Substitutions in a nanobody designed against a DUF2283 protein

The target is a DUF2283 domain-containing protein from Methanosarcinales. The site consists mostly of strands, with adjoining loops, and mixes acidic, basic and nonpolar side chains. All structures and binding effects described here come from prediction rather than measurement.

Target sequence: MRIKVDLESDALYFRISEDPIEESEEISKGLILDYDAKGKVIGIEILDVKGKFKIEDLTGLKLELPTIAKAEA

Starting nanobody: DVQLVESGGGLVQPGGSLRLSCAASGRSISDLSTGWFRQAPGKEREFVVAITRDGRIVDAVSLEGRFTISRDNAKNTVYLQINSLRPEDTAVYYCASNASLSLLALLDASSYRYWGQGTLVTVSS

Predicted complex (target, then binder):
């Protein structure tokens, strides 16, 4: 998964998969989902990043795994 | 079902300007997000500029605003205006399109389903 932040565009983007984007919709103001051909969400864009986040909170990523489940890599 | 054809490439002198065209068929460009990419000899394809179907624009910061995207919906054509041309701008320029509304998705070539054949721009010294 790749994460992009662009403060000039005031946007945060999560790219979950590198498949082509077949469909896209803004499901609420400032929240956009991108879908692959199977209807899976492969991208999430959040707008108004400066209004929603402290920028210093975006400088790190911590993945926390539950003790009874873990992410498959 | 979408076809993209670039044109307008050629030989130009440094400091010159050039406008590339990307003519679309099969769908209206108002329903598509469109991006321009380029690939110089021996280098990887790189992002230049893109416009979402709802009109938001993102460009490559390293290109210092010399590249401007625009659309003419009546001609179903997207344009790339290149100003202050430099020898490093020599490349094959590609237009591409997809259905995404996400501005930052357009930075990635992997987002685009439809691609043109490319048009060569050569900037002589």
């Amino acid at each position: 998964m790749r994460i992009k932040v662009d403060l000039e565009s005031d946007a945060l983007y999560f790219r979950i998969s590198e498949d082509p984007i077949e469909e896209s919709e803004e499901i609420s103001k400032g929240l956009i989902l991108d879908y692959d051909a199977k209807g899976k969400v492969i991208g999430i864009e959040i707008l108004d990043v400066k209004g929603k986040f402290k920028i210093e909170d975006l400088t790190g990523l911590k993945l926390e795994l539950p003790t009874i489940a873990k992410a498959e890599a | 079902d979408v076809q993209l054809v670039e044109s307008g490439g050629g030989l130009v002198q440094p400091g010159g300007s050039l406008r590339l065209s990307c003519a679309a068929s099969g769908r209206s460009i108002s329903d598509l997000s469109t991006g321009w990419f380029r690939q110089a000899p021996g280098k990887e394809r790189e992002f230049v500029v893109a416009i979402t179907r709802d009109g938001r624009i993102v460009d490559a910061v390293s290109l210092e605003g010399r590249f401007t995207i625009s659309r003419d919906n009546a001609k179903n054509t997207v344009y790339l205006q290149i100003n202050s041309l430099r020898p490093e701008d020599t490349a094959v320029y590609y237009c591409a399109s997809n259905a995404s509304l996400s501005l930052l998705a357009l930075l990635d070539a992997s987002s685009y389903r439809y691609w043109g054949q490319g048009t060569l721009v050569t900037v002589s010294s």

Numbering is sequential along each chain, not by an antibody scheme. Substituted residues belong to the binder and lie in CDR3 unless noted.

Trial 1 puts isoleucine in place of Leu103, whose backbone hydrogen-bonds to target Glu45, and phenylalanine in place of Leu107, which grazes target Lys4. The variant is predicted to perform better than the starting design and becomes the running best. Both contacts persist, while binder Arg113 gains contact with target Pro20 and binder Arg56 loses its salt bridge to target Glu45. These changes do not clearly explain the gain.

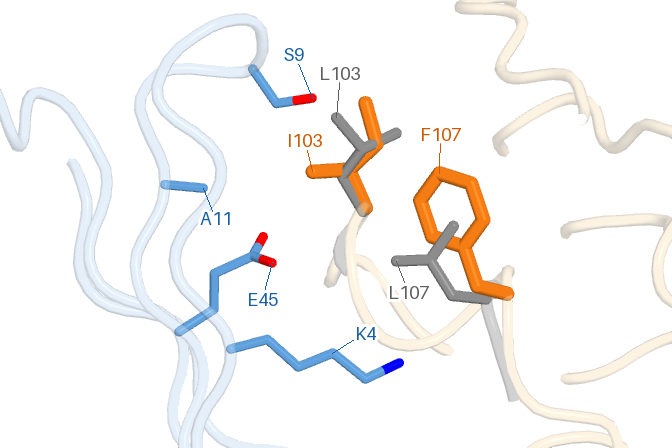
Isoleucine at 103 and phenylalanine at 107 with target Lys4 and Glu45 (old side chains gray, new orange, target blue). Dashes in these pictures mark polar contacts in a single prediction; the text counts only contacts that most of the models share.

Trial 2 puts aspartate in place of Phe107, at the fringe of target Lys4. The result is a far looser predicted binder than the running best. No reliable complex emerges, so contacts cannot supply a reason.

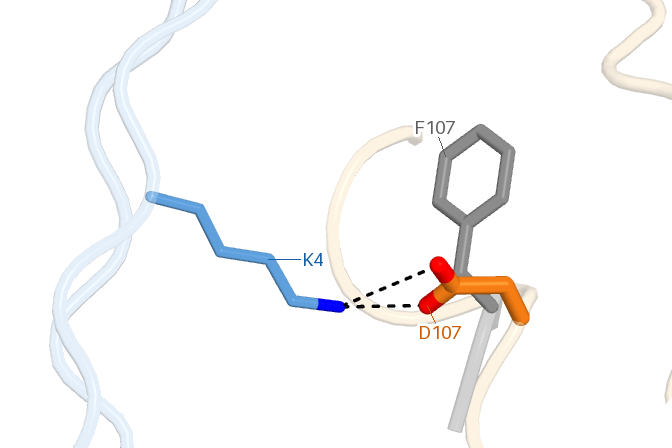
Aspartate at 107 with target Lys4.

Trial 3 puts methionine in place of Leu104 and histidine in place of Ser110. Leu104 rests against target Lys4, Asp6, Ala11, Leu12 and Tyr13, and Ser110 hydrogen-bonds to target Glu18. Given both substitutions, the binder is predicted to bind worse than the running best. Met104 misses target Leu12 and His110 lacks the hydrogen bond; either loss could be responsible.

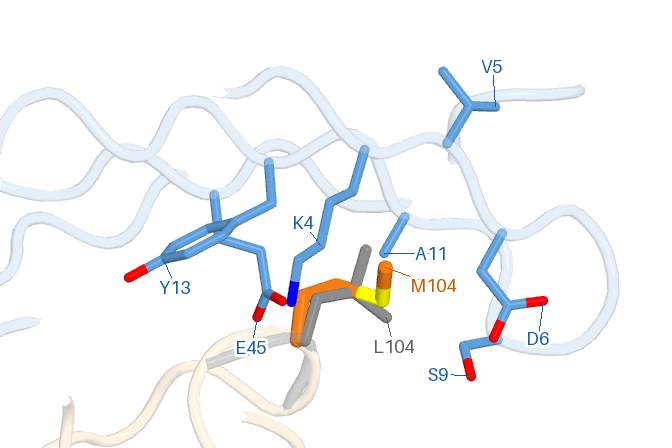
Methionine at 104 with target Lys4, Asp6, Ala11 and Tyr13.

Trial 4 puts glutamine in place of Leu104, which, besides those packing contacts, makes backbone hydrogen bonds to target Lys4 and Glu45. The target is expected to be bound far worse than by the running best. The model finds no dependable placement, possibly because a polar amide suits this partly nonpolar patch poorly.

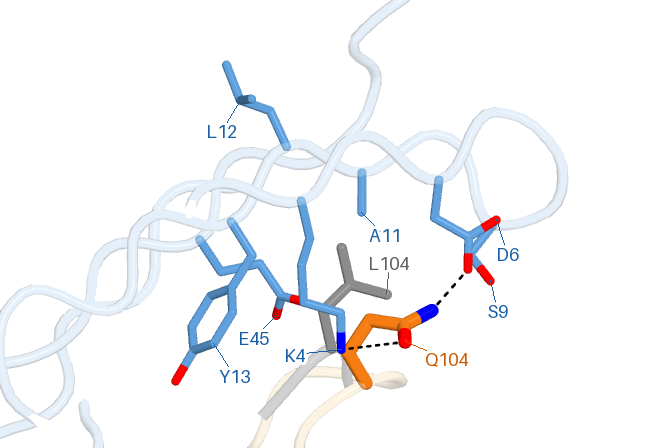
Glutamine at 104 with target Ala11, Leu12 and Tyr13.

Trial 5 puts alanine in place of Leu101, which lies against target Ser24, Glu25 and Ile32, and aspartate in place of Ser110, the partner of target Glu18. This binder is computed to bind more weakly than the running best. Ala101 keeps only its backbone bond to target Ser24, and Asp110 brings negative charge near target Glu18. Lost packing and repulsion may both contribute.

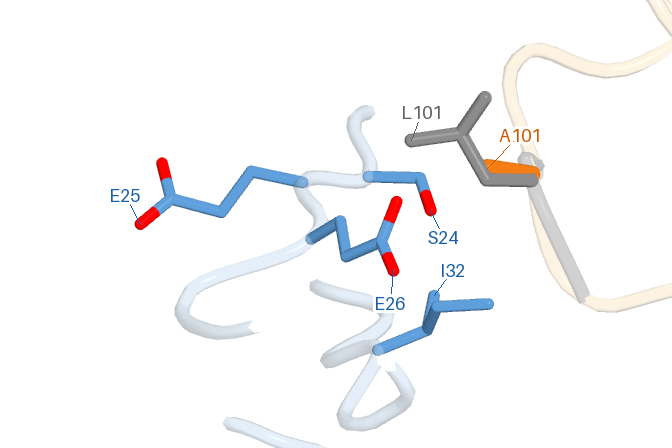
Alanine at 101 with target Ser24, Glu25 and Ile32.

Trial 6 puts phenylalanine in place of Leu104, beside target Ala11, Leu12 and Tyr13. The prediction is a large loss of affinity. The complex cannot be modelled with confidence, suggesting that nonpolar character is insufficient and the ring is too bulky.

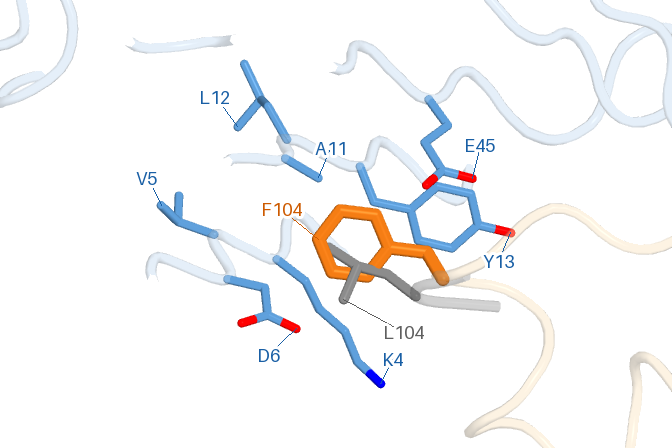
Phenylalanine at 104 with target Ala11, Leu12 and Tyr13.

Trial 7 puts phenylalanine in place of Ser100, which touches target Ile21 and hydrogen-bonds to target Asp34, and histidine in place of Tyr112, which brushes target Pro20. The variant is predicted to perform far worse than the running best. Phe100 still meets target Ile21 but has no hydroxyl for Asp34, and His112 makes no lasting contact. The missing hydrogen bond is a plausible cause, though it is not isolated.

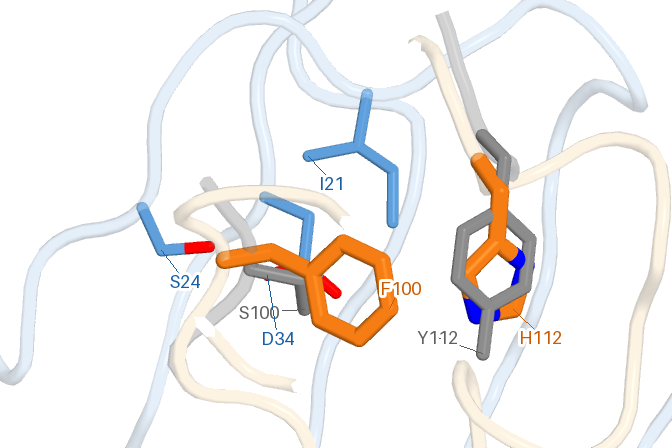
Phenylalanine at 100 and histidine at 112 with target Ile21 and Asp34.

Trial 8 puts arginine in place of Leu101, against target Ser24, Glu25 and Ile32. The result is a tighter predicted binder and the new running best. Arg101 retains leucine's contacts and adds a hydrogen bond to the backbone of target Ser24. Elsewhere, binder Ala99 and Ile103 reach target Glu22 and Ser9, respectively. Arginine's long stem probably preserves the packing while its positive tip suits the acidic strand.

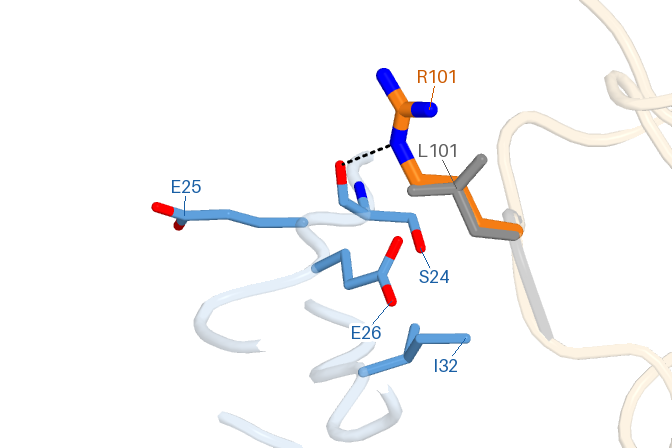
Arginine at 101 with target Ser24, Glu25, Glu26 and Ile32.

Trial 9 puts alanine in place of Tyr112, only lightly in contact with target Pro20. With this substitution, the binder is expected to bind worse than the running best. The light contact survives, and binder Arg113 shifts its packing from target Glu22 to Pro20. The ring may help shape the loop, but the contacts leave this unsettled.

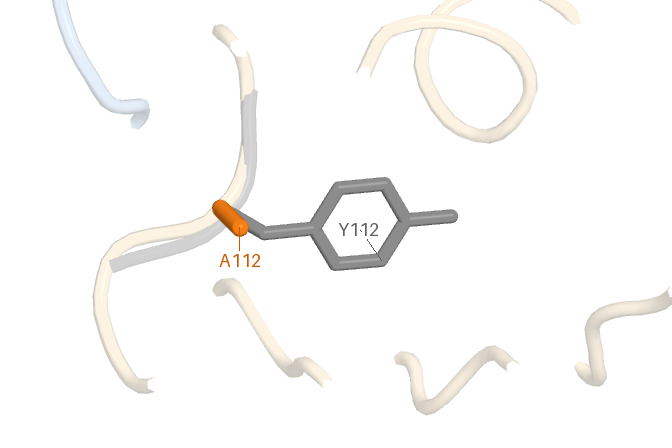
Alanine at 112, with no target residue close enough to draw.

Trial 10 puts leucine in place of CDR2 Val58, which skims target Ser9, and aspartate in place of Phe107, which skims target Lys4 and Asp6. The target is expected to be bound better, and both substitutions join the running best. Asp107 forms a salt bridge with target Lys4, while Leu58 lightly touches target Asp6 and Ser9. The bridge may help, but the same aspartate fares badly in trial 2, so its effect seems to depend on Arg101, Leu58 or both.

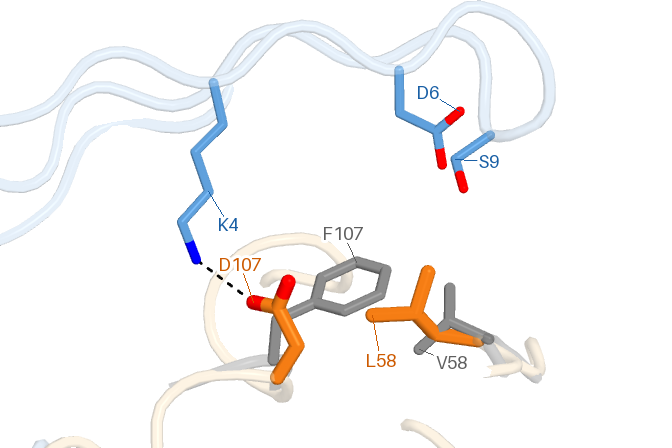
Leucine at 58 and aspartate at 107 with target Lys4, Asp6 and Ser9.

Trial 11 again puts phenylalanine in place of Leu104, whose contacts around target Tyr13 are unchanged. This binder is computed to bind far more weakly than the running best. Once more no credible complex forms, so the intervening substitutions apparently make no room for the ring.

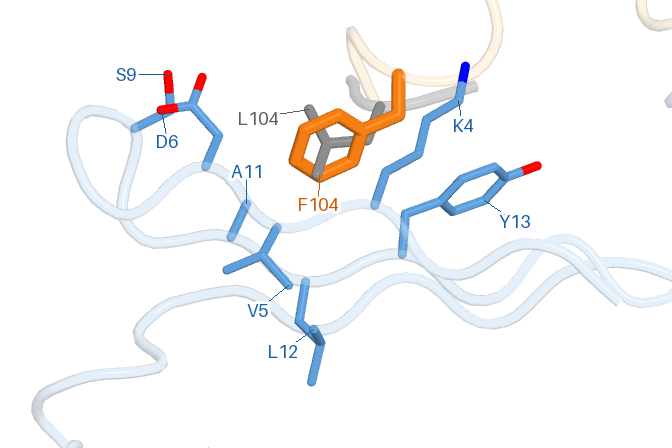
Phenylalanine at 104 with target Lys4, Ala11, Leu12 and Tyr13.

Trial 12 puts proline in place of Ile103, which touches target Ser9 and bonds through its backbone to target Glu45, and aspartate in place of Ser110, now hydrogen-bonded to target Arg15 and Glu18. Predicted affinity falls sharply. All these hydrogen bonds vanish, as does that between binder Ser100 and target Asp34. Proline lacks a backbone NH, and Asp110 probably repels target Glu18.

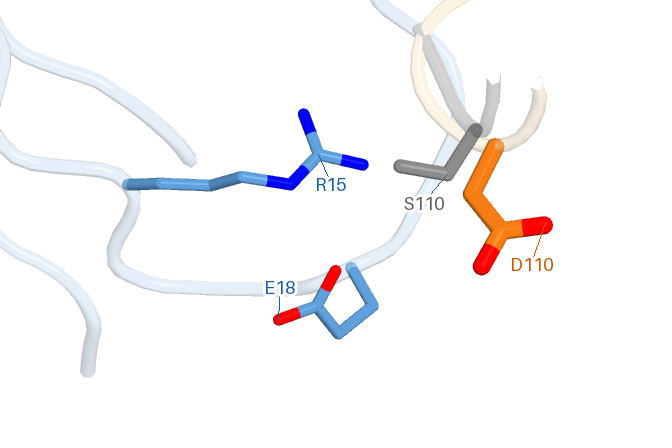
Aspartate at 110 with target Arg15 and Glu18.

Trial 13 puts glutamate in place of Arg101, hydrogen-bonded to target Ser24, and valine in place of Ile103, next to target Ser9. The variant is predicted to perform far worse than the running best. Glu101 loses the extra hydrogen bond and contact with target Glu25, and sits near the like charge of target Glu26. Val103 no longer reaches target Ser9. Charge reversal is the likelier cause, though the effects are not separated.

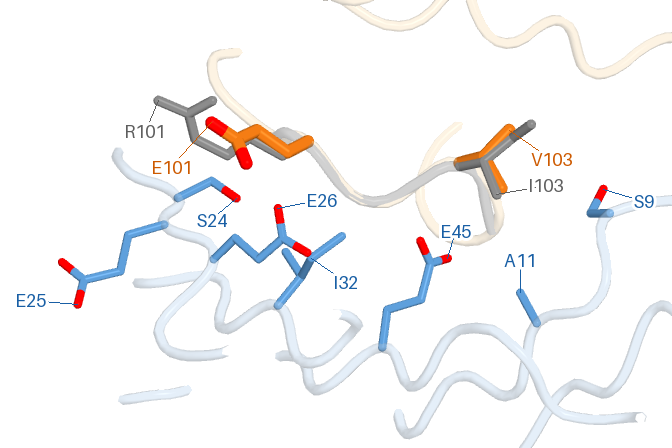
Glutamate at 101 and valine at 103 with target Ser9, Ser24 and Glu26.

Trial 14 puts proline alone in place of Ile103, the backbone partner of target Glu45. The result is a far looser predicted binder. That bond disappears, along with the bond from binder Ser100 to target Asp34 and the Arg101 backbone's bond to target Ser24. Proline thus suffices for a large loss, probably by removing the NH and distorting the loop.

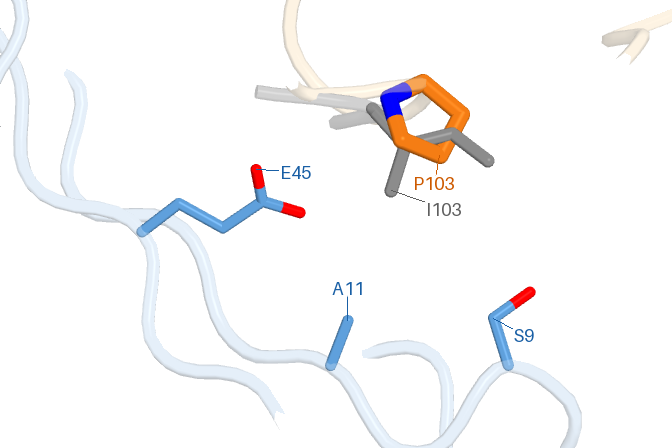
Proline at 103 with target Ser9, Ala11 and Glu45.

Trial 15 puts methionine in place of Asn98, which grazes target Ile21, and alanine in place of Leu104, nestled between target Lys4 and Tyr13. So changed, the binder is predicted to bind far worse than the running best. Met98 makes no persistent contact. Ala104 keeps its backbone bonds but rests only on target Tyr13, suggesting an underfilled patch, although Met98 may share the cost.

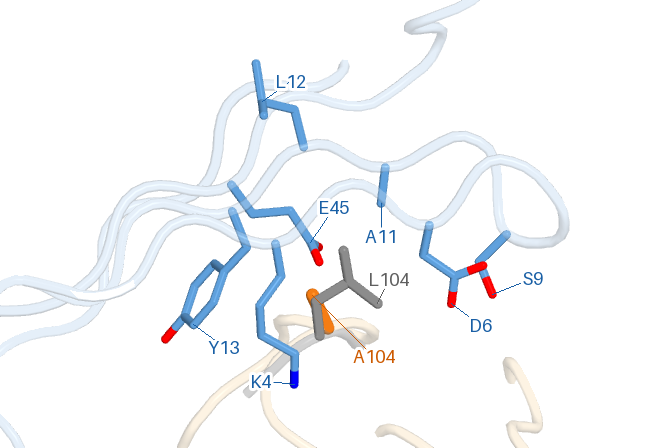
Alanine at 104 with target Lys4, Ala11, Leu12 and Tyr13.

Trial 16 puts valine in place of Ala105, which lies on target Tyr13. The target is expected to be bound far worse than by the running best. Val105 keeps that contact, but binder Arg101 loses its hydrogen bonds to target Ser24 and its contact with Glu25. The branched side chain seems to push the loop out of position.

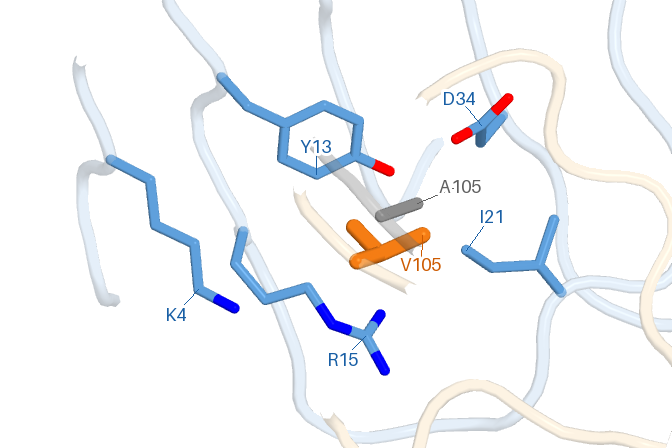
Valine at 105 with target Tyr13 and Arg15.

Trial 17 puts lysine in place of CDR2 Leu58, in marginal contact with target Asp6 and Ser9. This binder is computed to bind about as strongly as the running best, and Leu58 stays. Lys58 forms a salt bridge with target Asp6, but at the interface edge, competition from water may cancel the benefit.

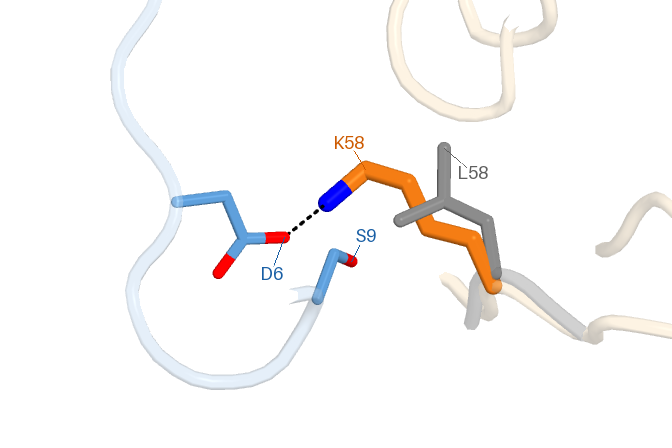
Lysine at 58 with target Asp6 and Ser9.

Trial 18 puts valine in place of Ala99, against target Glu22, and tyrosine in place of Ser102, which touches target Tyr13 and Glu45 and hydrogen-bonds to target Asp34. A large loss of affinity is predicted. No trustworthy complex results; either larger side chain could crowd the interface.

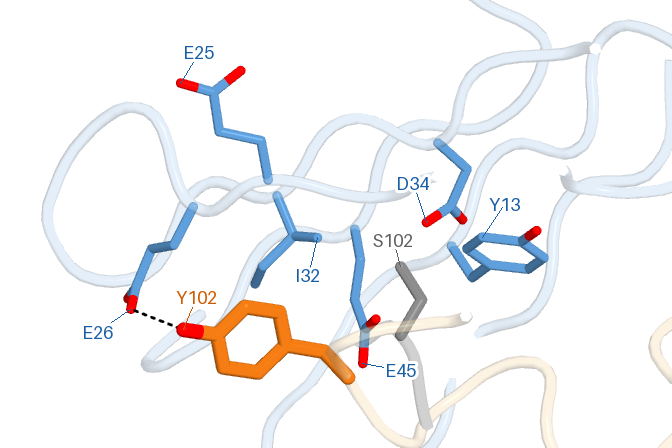
Tyrosine at 102 with target Tyr13, Asp34 and Glu45.

The best design overall is that of trial 10, which carries Leu58, Arg101, Ile103 and Asp107. Its interface is modelled confidently, and it is predicted to bind far better than the start.

Final sequence: DVQLVESGGGLVQPGGSLRLSCAASGRSISDLSTGWFRQAPGKEREFVVAITRDGRILDAVSLEGRFTISRDNAKNTVYLQINSLRPEDTAVYYCASNASRSILALDDASSYRYWGQGTLVTVSS

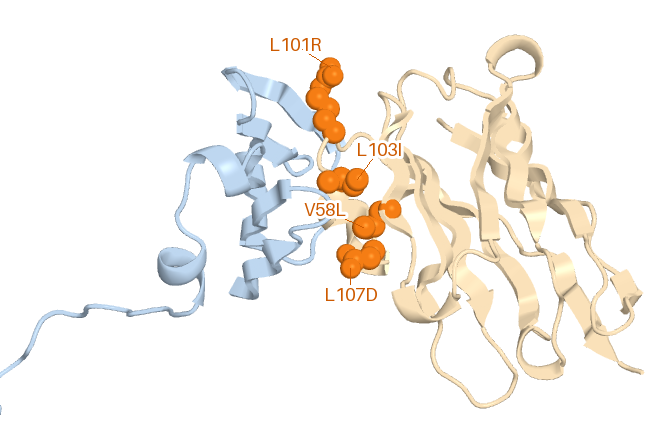
The final complex, with the target pale blue, the binder pale orange and side chains that differ from the start as orange spheres.

Against this target, the predictions favor a closely fitted CDR3. Binder position 104 prefers leucine against target Ala11, Leu12 and Tyr13, with alanine at 105 and a backbone NH at 103 for target Glu45. Position 101 favors a long, positive side chain along target Ser24, Glu25 and Ile32. Serines at 100 and 102 hydrogen-bond to target Asp34, and those at 110 and 111 to target Arg15. Binder Asp108, never varied, pairs with target Arg2, Lys4 and Arg15, while aspartate at 107 is favored only in the design carrying Arg101 and Leu58.

The predictions disfavor glutamine or phenylalanine at 104, proline at 103, valine at 105 and alanine at 112. Paired substitutions also caution against bulk at 100 and 102, and against acidic residues at 101 and 110, where target glutamates lie close.